# Fitting a nanobody to a bacterial killer protein

A phenylalanine sits on a strand of the bacterial plasmid maintenance system killer protein, offering a binder an aromatic ring to rest against. Around it lie leucines, glutamates and stretches of loop backbone open to hydrogen bonding. Here we compare variants of a nanobody directed at this patch.

The target sequence: MIQSFADQTAADLFRERNTRAARRIPRDIWRVAQRKLKALDVAARLEDLAIPAGNRLEALKGVQGGRFSIRVNDRYRVTFRWELEHAYEVSVEDYR

The starting nanobody: QWQLVESGGGLVQAGGSLRLSCTASGRTFSNSVMGWYRQTAGNEREWVAFILGNGSQGYADSVKGRFTISRDNAKNTVYLQMNSLKPEDTAVYYCARISQFRNGRPTADYWGQGTPVTVSS

The two are predicted to dock like this:
């Protein structure tokens, strides 16, 4: 389940709020981004997020392990820290 | 209900290479998160690498660029290709199934028996 967000944009998208923060993400990807955030919220295990294959679940490089991403489209992804059964610091990010 | 069997350890000179293999007997191997750990005498096991079911992978800083983890889901097998070996890589290497991430570190619930690797100078 999602326990925290890294930014207000991801939080507002997940809560389906049409705010200035949510509008930093192009409206045409909102449905897909919200679907991916919902999938993250209902996942009980990290490997649940590998299905469907289009999620392209990926371990992110960094100072420590434990951060992952799932794809929204060619430009955007949902990133999160996975701890036990929960997602933390959830964000919707441009690949750059 | 998981059993893990490592092989491929041995003695190698510094700068050399070894390939470790780990065969798993368990359902849902293709969905599992697998990893390699190593342990020197008197110390705790140290995480080396992990691999997701889809092939995405992560490495400890001490082995980045030298070690490559891979998997063959059809054979229920995980590999660790170890290149540019150093004497400090000397350890018993363990294959593991990773069950959780805690404090950003992968933790395992099933372990193999280990395969010893010795890197001589």
């Amino acid at each position: 389940m999602i326990q925290s967000f890294a930014d207000q944009t991801a939080a507002d998208l997940f809560r389906e709020r049409n705010t200035r923060a949510a509008r930093r993400i192009p409206r045409d990807i909102w449905r897909v981004a919200q679907r991916k955030l919902k999938a993250l919220d209902v996942a009980a295990r990290l490997e649940d997020l590998a299905i469907p294959a289009g999620n392209r679940l990926e371990a992110l490089k960094g100072v420590q392990g434990g951060r992952f991403s799932i794809r929204v489209n060619d430009r955007y992804r949902v990133t999160f820290r996975w701890e036990l059964e929960h997602a933390y610091e959830v964000s919707v990010e441009d690949y750059r | 209900q998981w059993q893990l069997v490592e092989s491929g350890g041995g003695l190698v000179q510094a700068g050399g290479s070894l390939r470790l293999s780990c065969t798993a007997s368990g359902r849902t191997f293709s969905n599992s998160v697998m990893g390699w750990y190593r342990q020197t005498a008197g110390n705790e096991r140290e995480w080396v690498a992990f691999i997701l079911g889809n092939g995405s992978q992560g490495y400890a800083d001490s082995v980045k660029g030298r070690f490559t983890i891979s998997r063959d889901n059809a054979k229920n097998t995980v590999y660790l290709q170890m290149n540019s070996l150093k004497p400090e890589d000397t350890a018993v290497y363990y294959c593991a199934r990773i069950s959780q991430f805690r404090n950003g570190r992968p933790t395992a619930d099933y372990w193999g028996q280990g395969t010893p690797v010795t890197v001589s100078s």

Every structure and outcome below is computed rather than measured, with binding assessed from models of the complex. Residues are numbered sequentially along each chain, without an antibody numbering scheme.

In the starting model, the nanobody's CDR2 loop meets target residues Leu57, Glu58 and Ala59, along with that phenylalanine, Phe68. Its CDR3 loop lies across target Leu46, Gly66, Phe68, Glu83 and Leu84. Each step makes one change to the running best, which at first is the starting nanobody.

## Step 1: Arg102 to Lys

Q: What happens to affinity when the binder's CDR3 takes the change Arg102 to Lys?

A: Predicted affinity holds steady. Both long, positive side chains rest against target Leu84, so arginine's particular tip seems unnecessary. Elsewhere, binder Arg97 comes near the like-charged target Arg45. The running best keeps Arg102.

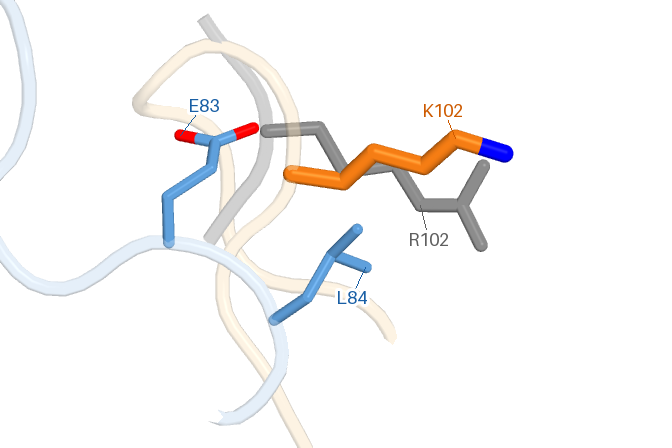
Arg102 to Lys beside target Glu83 and Leu84, with the old side chain gray, the new one orange and target residues blue. Here and below, any dashes link polar atoms that lie close in one sampled model; a bond that most other predictions lack is treated as absent in the text.

## Step 2: Asn103 to Gln

Q: Will Asn103 to Gln, next along CDR3, let the binder engage the target more strongly?

A: No, about as strongly in the model. Either residue hydrogen-bonds to target Glu83 through its own backbone, which probably explains why a longer side chain matters little. Asn103 stays.

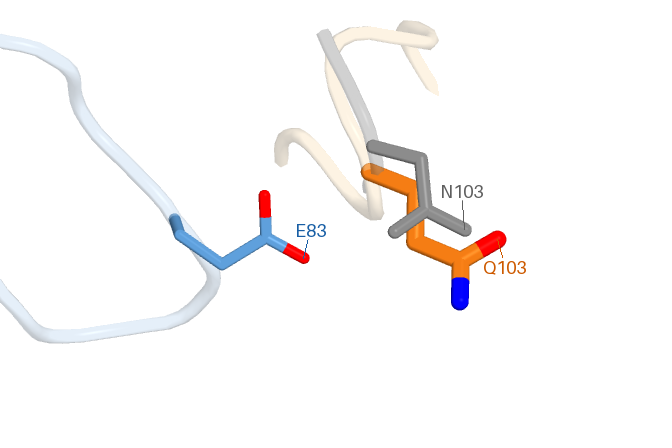
Asn103 to Gln next to target Glu83.

## Step 3: Gly104 to Thr

Q: Is binding gained or reduced with Gly104 to Thr in CDR3?

A: Predicted binding is reduced. The glycine only grazes target Gly65, Gly66 and Glu83, and with threonine the binder cannot be placed reliably. A side chain that branches right beside the backbone may disturb the loop, though there are no dependable contacts to confirm it. Gly104 remains.

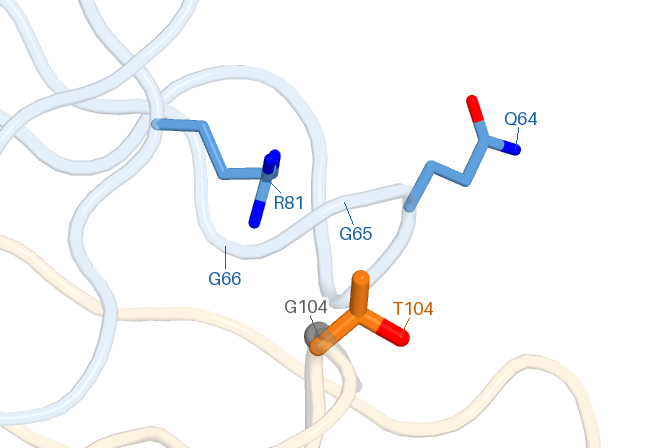
Gly104 to Thr near target Gln64, Gly65, Gly66 and Arg81.

## Step 4: Gln100 to Ser

Q: Suppose we change Gln100 to Ser in CDR3. Is that an upgrade for binding?

A: Yes, a predicted upgrade. Glutamine leans on target Leu84, and serine keeps that contact while adding a hydrogen bond to the same residue's backbone. The short side chain seems to hold its hydroxyl at a suitable distance. Binder Arg97 again approaches target Arg45, without cancelling the gain. Ser100 joins the running best.

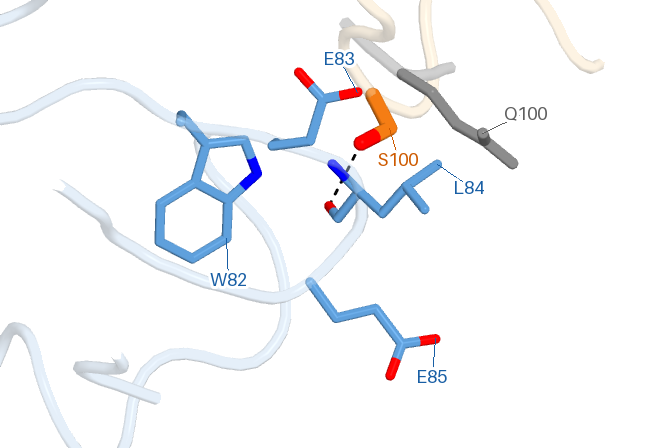
Gln100 to Ser alongside target Trp82, Glu83, Leu84 and Glu85.

## Step 5: Ser56 to Gly

Q: How does affinity respond to Ser56 to Gly in the binder's CDR2?

A: Computed affinity falls. Serine touches target Glu58 and hydrogen-bonds to the backbone of target Ala59, whereas glycine makes no lasting contact. Losing those interactions is the likely cost, perhaps along with a floppier loop. Ser56 is kept.

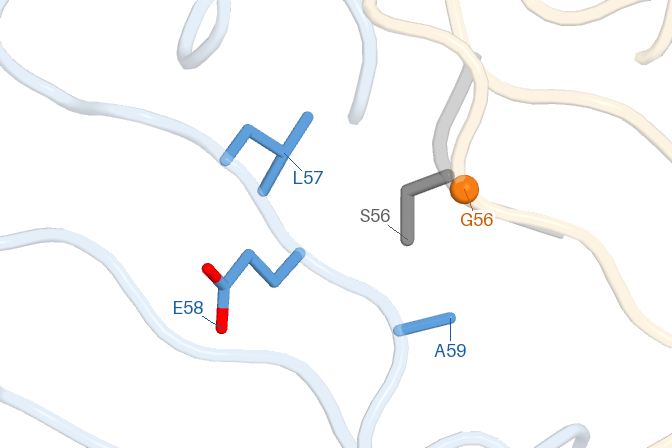
Ser56 to Gly beside target Leu57, Glu58 and Ala59.

## Step 6: Asn31 to Tyr

Q: Does Asn31 to Tyr in CDR1 make the binder hold on more strongly?

A: No, less strongly, according to the prediction. Asparagine lies against target Ile51, and tyrosine reaches target Glu47 as well, while binder Phe101 picks up target Gly66. These added contacts do not explain the decline, a reminder that touching more of a target need not help. Asn31 stays.

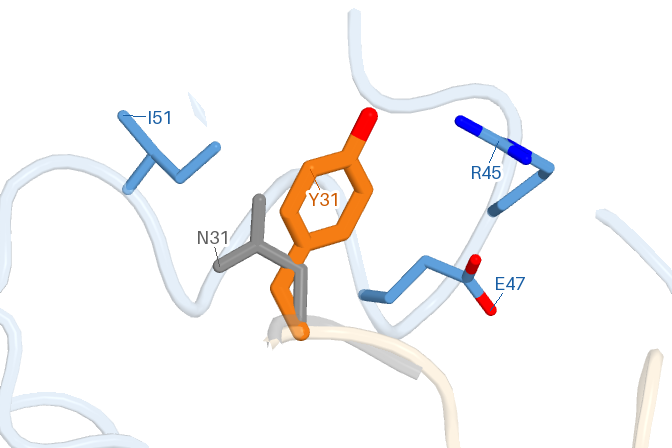
Asn31 to Tyr with target Arg45, Glu47 and Ile51.

## Step 7: Val33 to Ile

Q: Is binding gained or reduced with Val33 to Ile, also in CDR1?

A: Gained, in the model. Valine hardly reaches target Glu47, but isoleucine, one carbon larger, settles against both Leu46 and Glu47 on a target helix. It plausibly fills a small gap with nonpolar surface. Meanwhile, binder Ser56 loses its contact with target Glu58, and binder Arg97 is no longer close to target Arg45, which may ease repulsion. Ile33 is carried forward with Ser100.

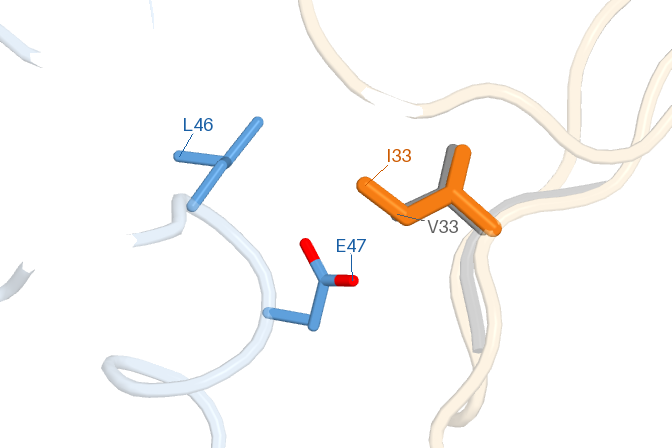
Val33 to Ile beside target Leu46 and Glu47.

## Step 8: Ile33 to Met

Q: Suppose we follow with Ile33 to Met. Would binding benefit?

A: No, it is a predicted downgrade. Methionine meets the same target residues, Leu46 and Glu47, so the contacts alone give no reason. Its flexible chain may cost more to hold still than compact, branched isoleucine. The running best retains Ile33.

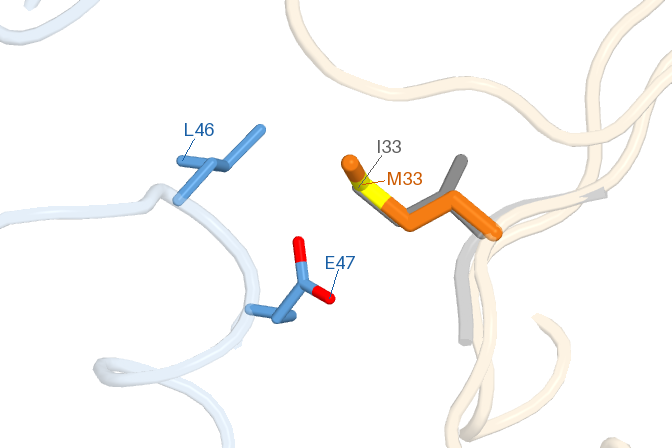
Ile33 to Met beside target Leu46 and Glu47.

## Step 9: Ser56 to Asp

Q: What happens to affinity when Ser56 to Asp is introduced into the binder?

A: Predicted affinity falls sharply. Aspartate preserves the hydrogen bond to the backbone of target Ala59, but puts a negative charge beside target Glu58, and repulsion is a likely culprit.

Other contacts shift too. Binder Ile33 lets go of target Glu47 and binder Phe50 of target Phe68, while binder Asn31 meets target Ile51 and binder Ser100 hydrogen-bonds to target Trp82. Ser56 remains.

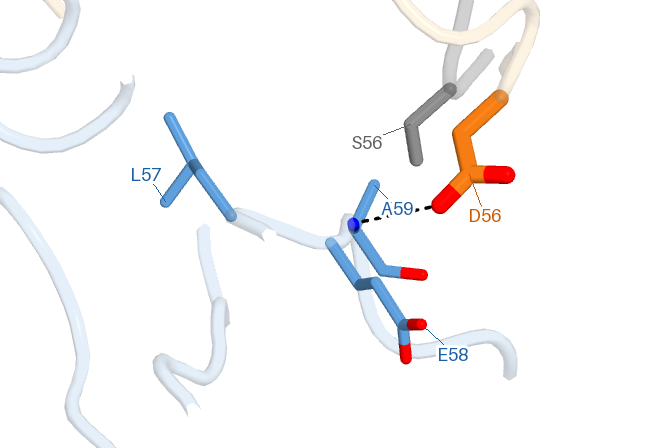
Ser56 to Asp near target Leu57, Glu58 and Ala59.

## Step 10: Gly104 to Tyr

Q: Will Gly104 to Tyr let the binder engage the target more strongly?

A: No, modelled binding is about the same. Where glycine skims the surface, tyrosine lies against target Gly65 and Arg81, for no net benefit. Since this large ring is tolerated, threonine's trouble is more plausibly its branching than its size. The running best keeps Gly104.

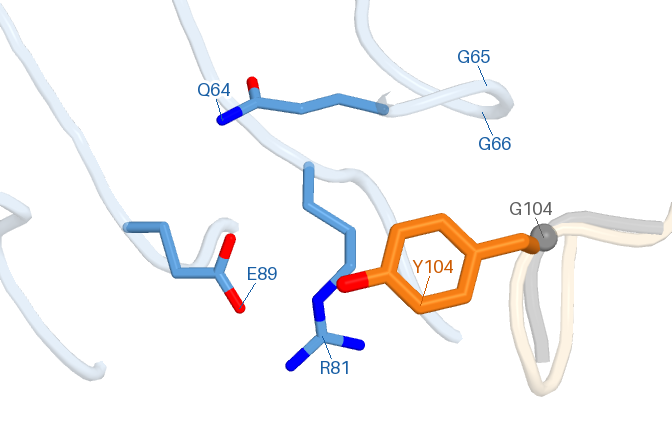
Gly104 to Tyr with target Gln64, Gly65, Gly66, Arg81 and Glu89.

## Step 11: Phe101 to Leu

Q: Is binding gained or reduced with Phe101 to Leu in CDR3?

A: Greatly reduced, by prediction. In the running best, binder Phe101 nestles among target Leu46, Phe68 and Trp82, and its backbone hydrogen-bonds to that of target Leu84. The leucine variant yields no trustworthy arrangement of the complex. Leucine is hydrophobic too, so this cluster probably needs the reach and flat face of a ring. Phe101 stays.

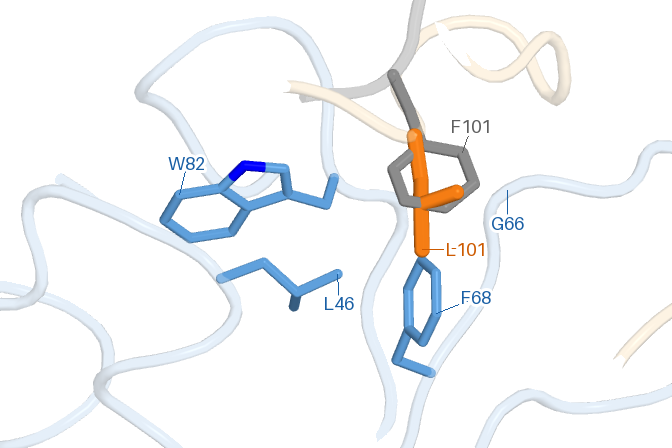
Phe101 to Leu, laid onto the earlier design's pose, among target Leu46, Gly66, Phe68 and Trp82.

## Step 12: Asn54 to Tyr

Q: Say we change Asn54 to Tyr in CDR2. Is that an upgrade?

A: No, a large computed downgrade. Asparagine hydrogen-bonds to the backbone of target Leu57, and with tyrosine the binder's position becomes uncertain. The bulky ring likely cannot reproduce a bond made by a short amide. Asn54 is retained.

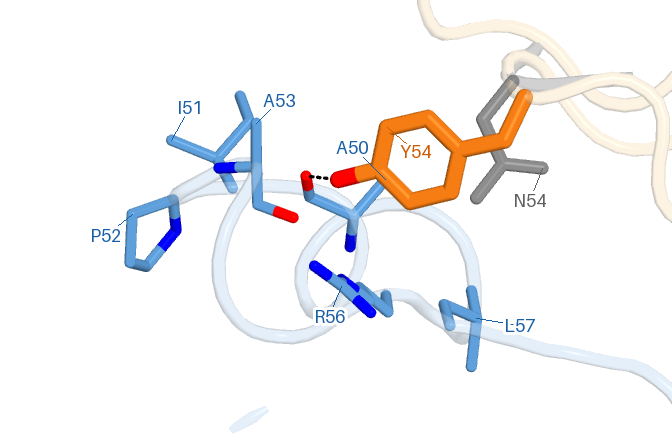
Asn54 to Tyr near target Ile51, Pro52, Arg56 and Leu57.

## Step 13: Leu52 to Ile

Q: What does Leu52 to Ile in CDR2 do to affinity?

A: Expected affinity drops steeply. Leucine rests on target Leu57. Isoleucine keeps that contact and adds target Phe68, while binder Ser56 regains target Glu58, so the contacts do not account for the loss. Moving the branch closer to the backbone may strain the local fit. Leu52 stays.

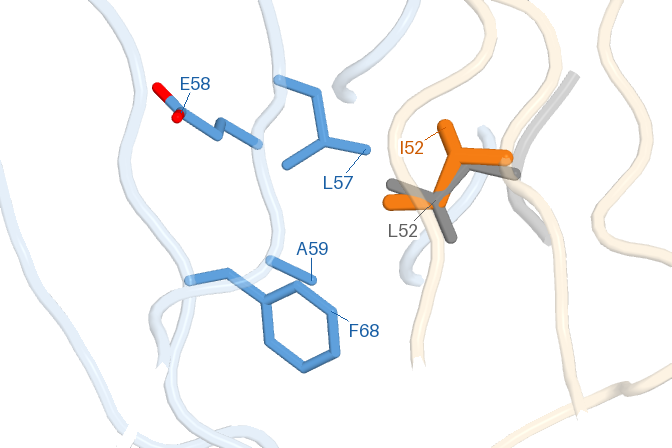
Leu52 to Ile with target Leu57, Glu58, Ala59 and Phe68.

## Step 14: Ser56 to Arg

Q: Will Ser56 to Arg give the binder a stronger hold?

A: No, a far weaker one is predicted. Serine bonds to the backbone of target Ala59, while the arginine variant finds no convincing way to sit on the target. A positive charge near target Glu58 looks attractive on paper, but arginine may simply be too long for a spot so close to the target's backbone. Ser56 remains.

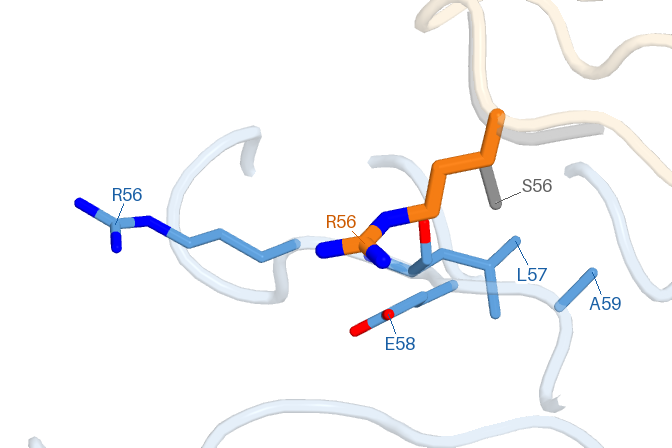
Ser56 to Arg, laid onto the earlier design's pose, beside target Arg56, Leu57, Glu58 and Ala59.

## Step 15: Thr107 to Ile

Q: Is binding gained or reduced with Thr107 to Ile in CDR3?

A: Predicted binding is gained. Threonine has no consistent contact with the target, and isoleucine just brushes target Leu84. So light a touch hardly explains the result, though extra nonpolar surface near that leucine, or a steadier CDR3, could contribute. Ile107 enters the running best.

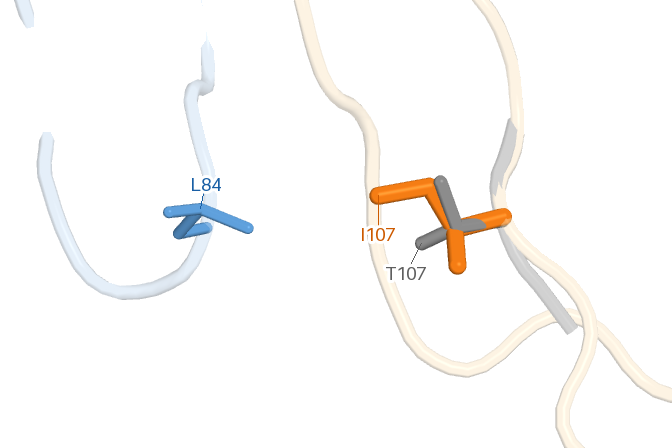
Thr107 to Ile near target Leu84.

## Step 16: Ser56 to Phe

Q: Suppose we change Ser56 to Phe. Would that be an upgrade for binding?

A: No, the model makes it a severe downgrade. Serine here touches target Glu58 and bonds to the backbone of target Ala59. With phenylalanine, no reliable complex emerges. The ring has no hydroxyl to offer and probably crowds the target loop. Ser56 is kept.

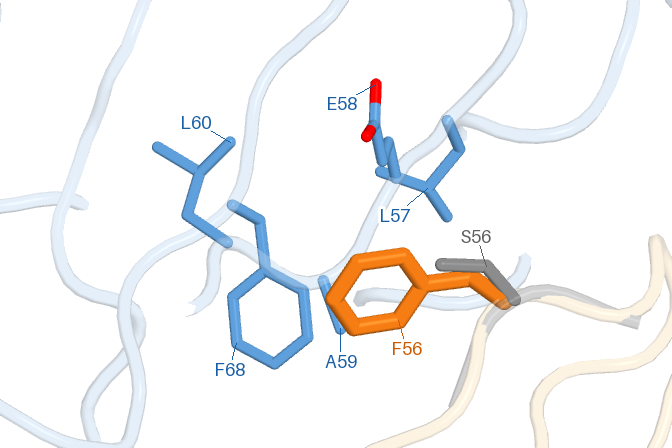
Ser56 to Phe, laid onto the earlier design's pose, with target Leu57, Glu58, Ala59, Leu60 and Phe68.

## Step 17: Leu52 to Trp

Q: What happens to affinity when the binder takes Leu52 to Trp?

A: Predicted affinity falls a long way. Leucine fits against target Leu57 and Phe68, whereas the tryptophan variant cannot be positioned with any certainty. Together with the isoleucine result, this suggests a space that is selective about shape as well as size. Leu52 stays.

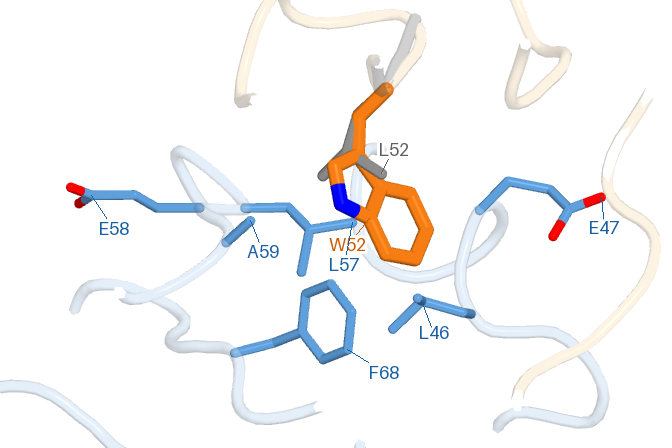
Leu52 to Trp, laid onto the earlier design's pose, near target Leu46, Glu47, Leu57 and Phe68.

## What this target wants from a binder

The best design overall combines Val33 to Ile, Gln100 to Ser and Thr107 to Ile. Its predicted binding is far better than the starting nanobody's, and its interface is modelled with confidence.

The final sequence: QWQLVESGGGLVQAGGSLRLSCTASGRTFSNSIMGWYRQTAGNEREWVAFILGNGSQGYADSVKGRFTISRDNAKNTVYLQMNSLKPEDTAVYYCARISSFRNGRPIADYWGQGTPVTVSS

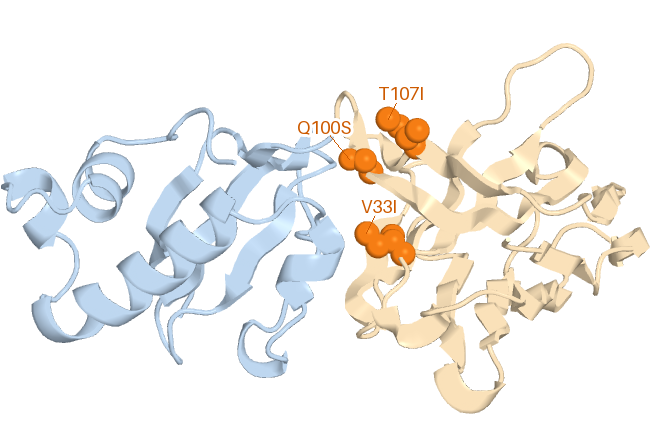
The whole final complex, with the target pale blue, the binder pale orange and the side chains that differ from the start as orange spheres.

The predictions favor closely fitted hydrophobic side chains around target Phe68, Leu46 and Leu57. Binder Phe50, Leu52 and Phe101 all meet the target's ring, with phenylalanine preferred over leucine at 101, and leucine over isoleucine or tryptophan at 52. Against the target helix, isoleucine at binder position 33 does better than valine or methionine.

Around that core, they favor small polar side chains that hydrogen-bond to the target's backbone: binder Asn54 with target Leu57, binder Ser56 with target Ala59, and binder Ser100 with target Leu84. At the edge of the interface, isoleucine is preferred to threonine at binder position 107, while positions 102 and 103 accept similar residues without gain.

The models argue against bulk at binder positions 54 and 56, against removing the side chain at 56, and against a negative charge beside target Glu58. They also disfavor tyrosine at binder position 31 and threonine at 104. Across this site, a side chain's shape appears to matter more than how many target residues it touches.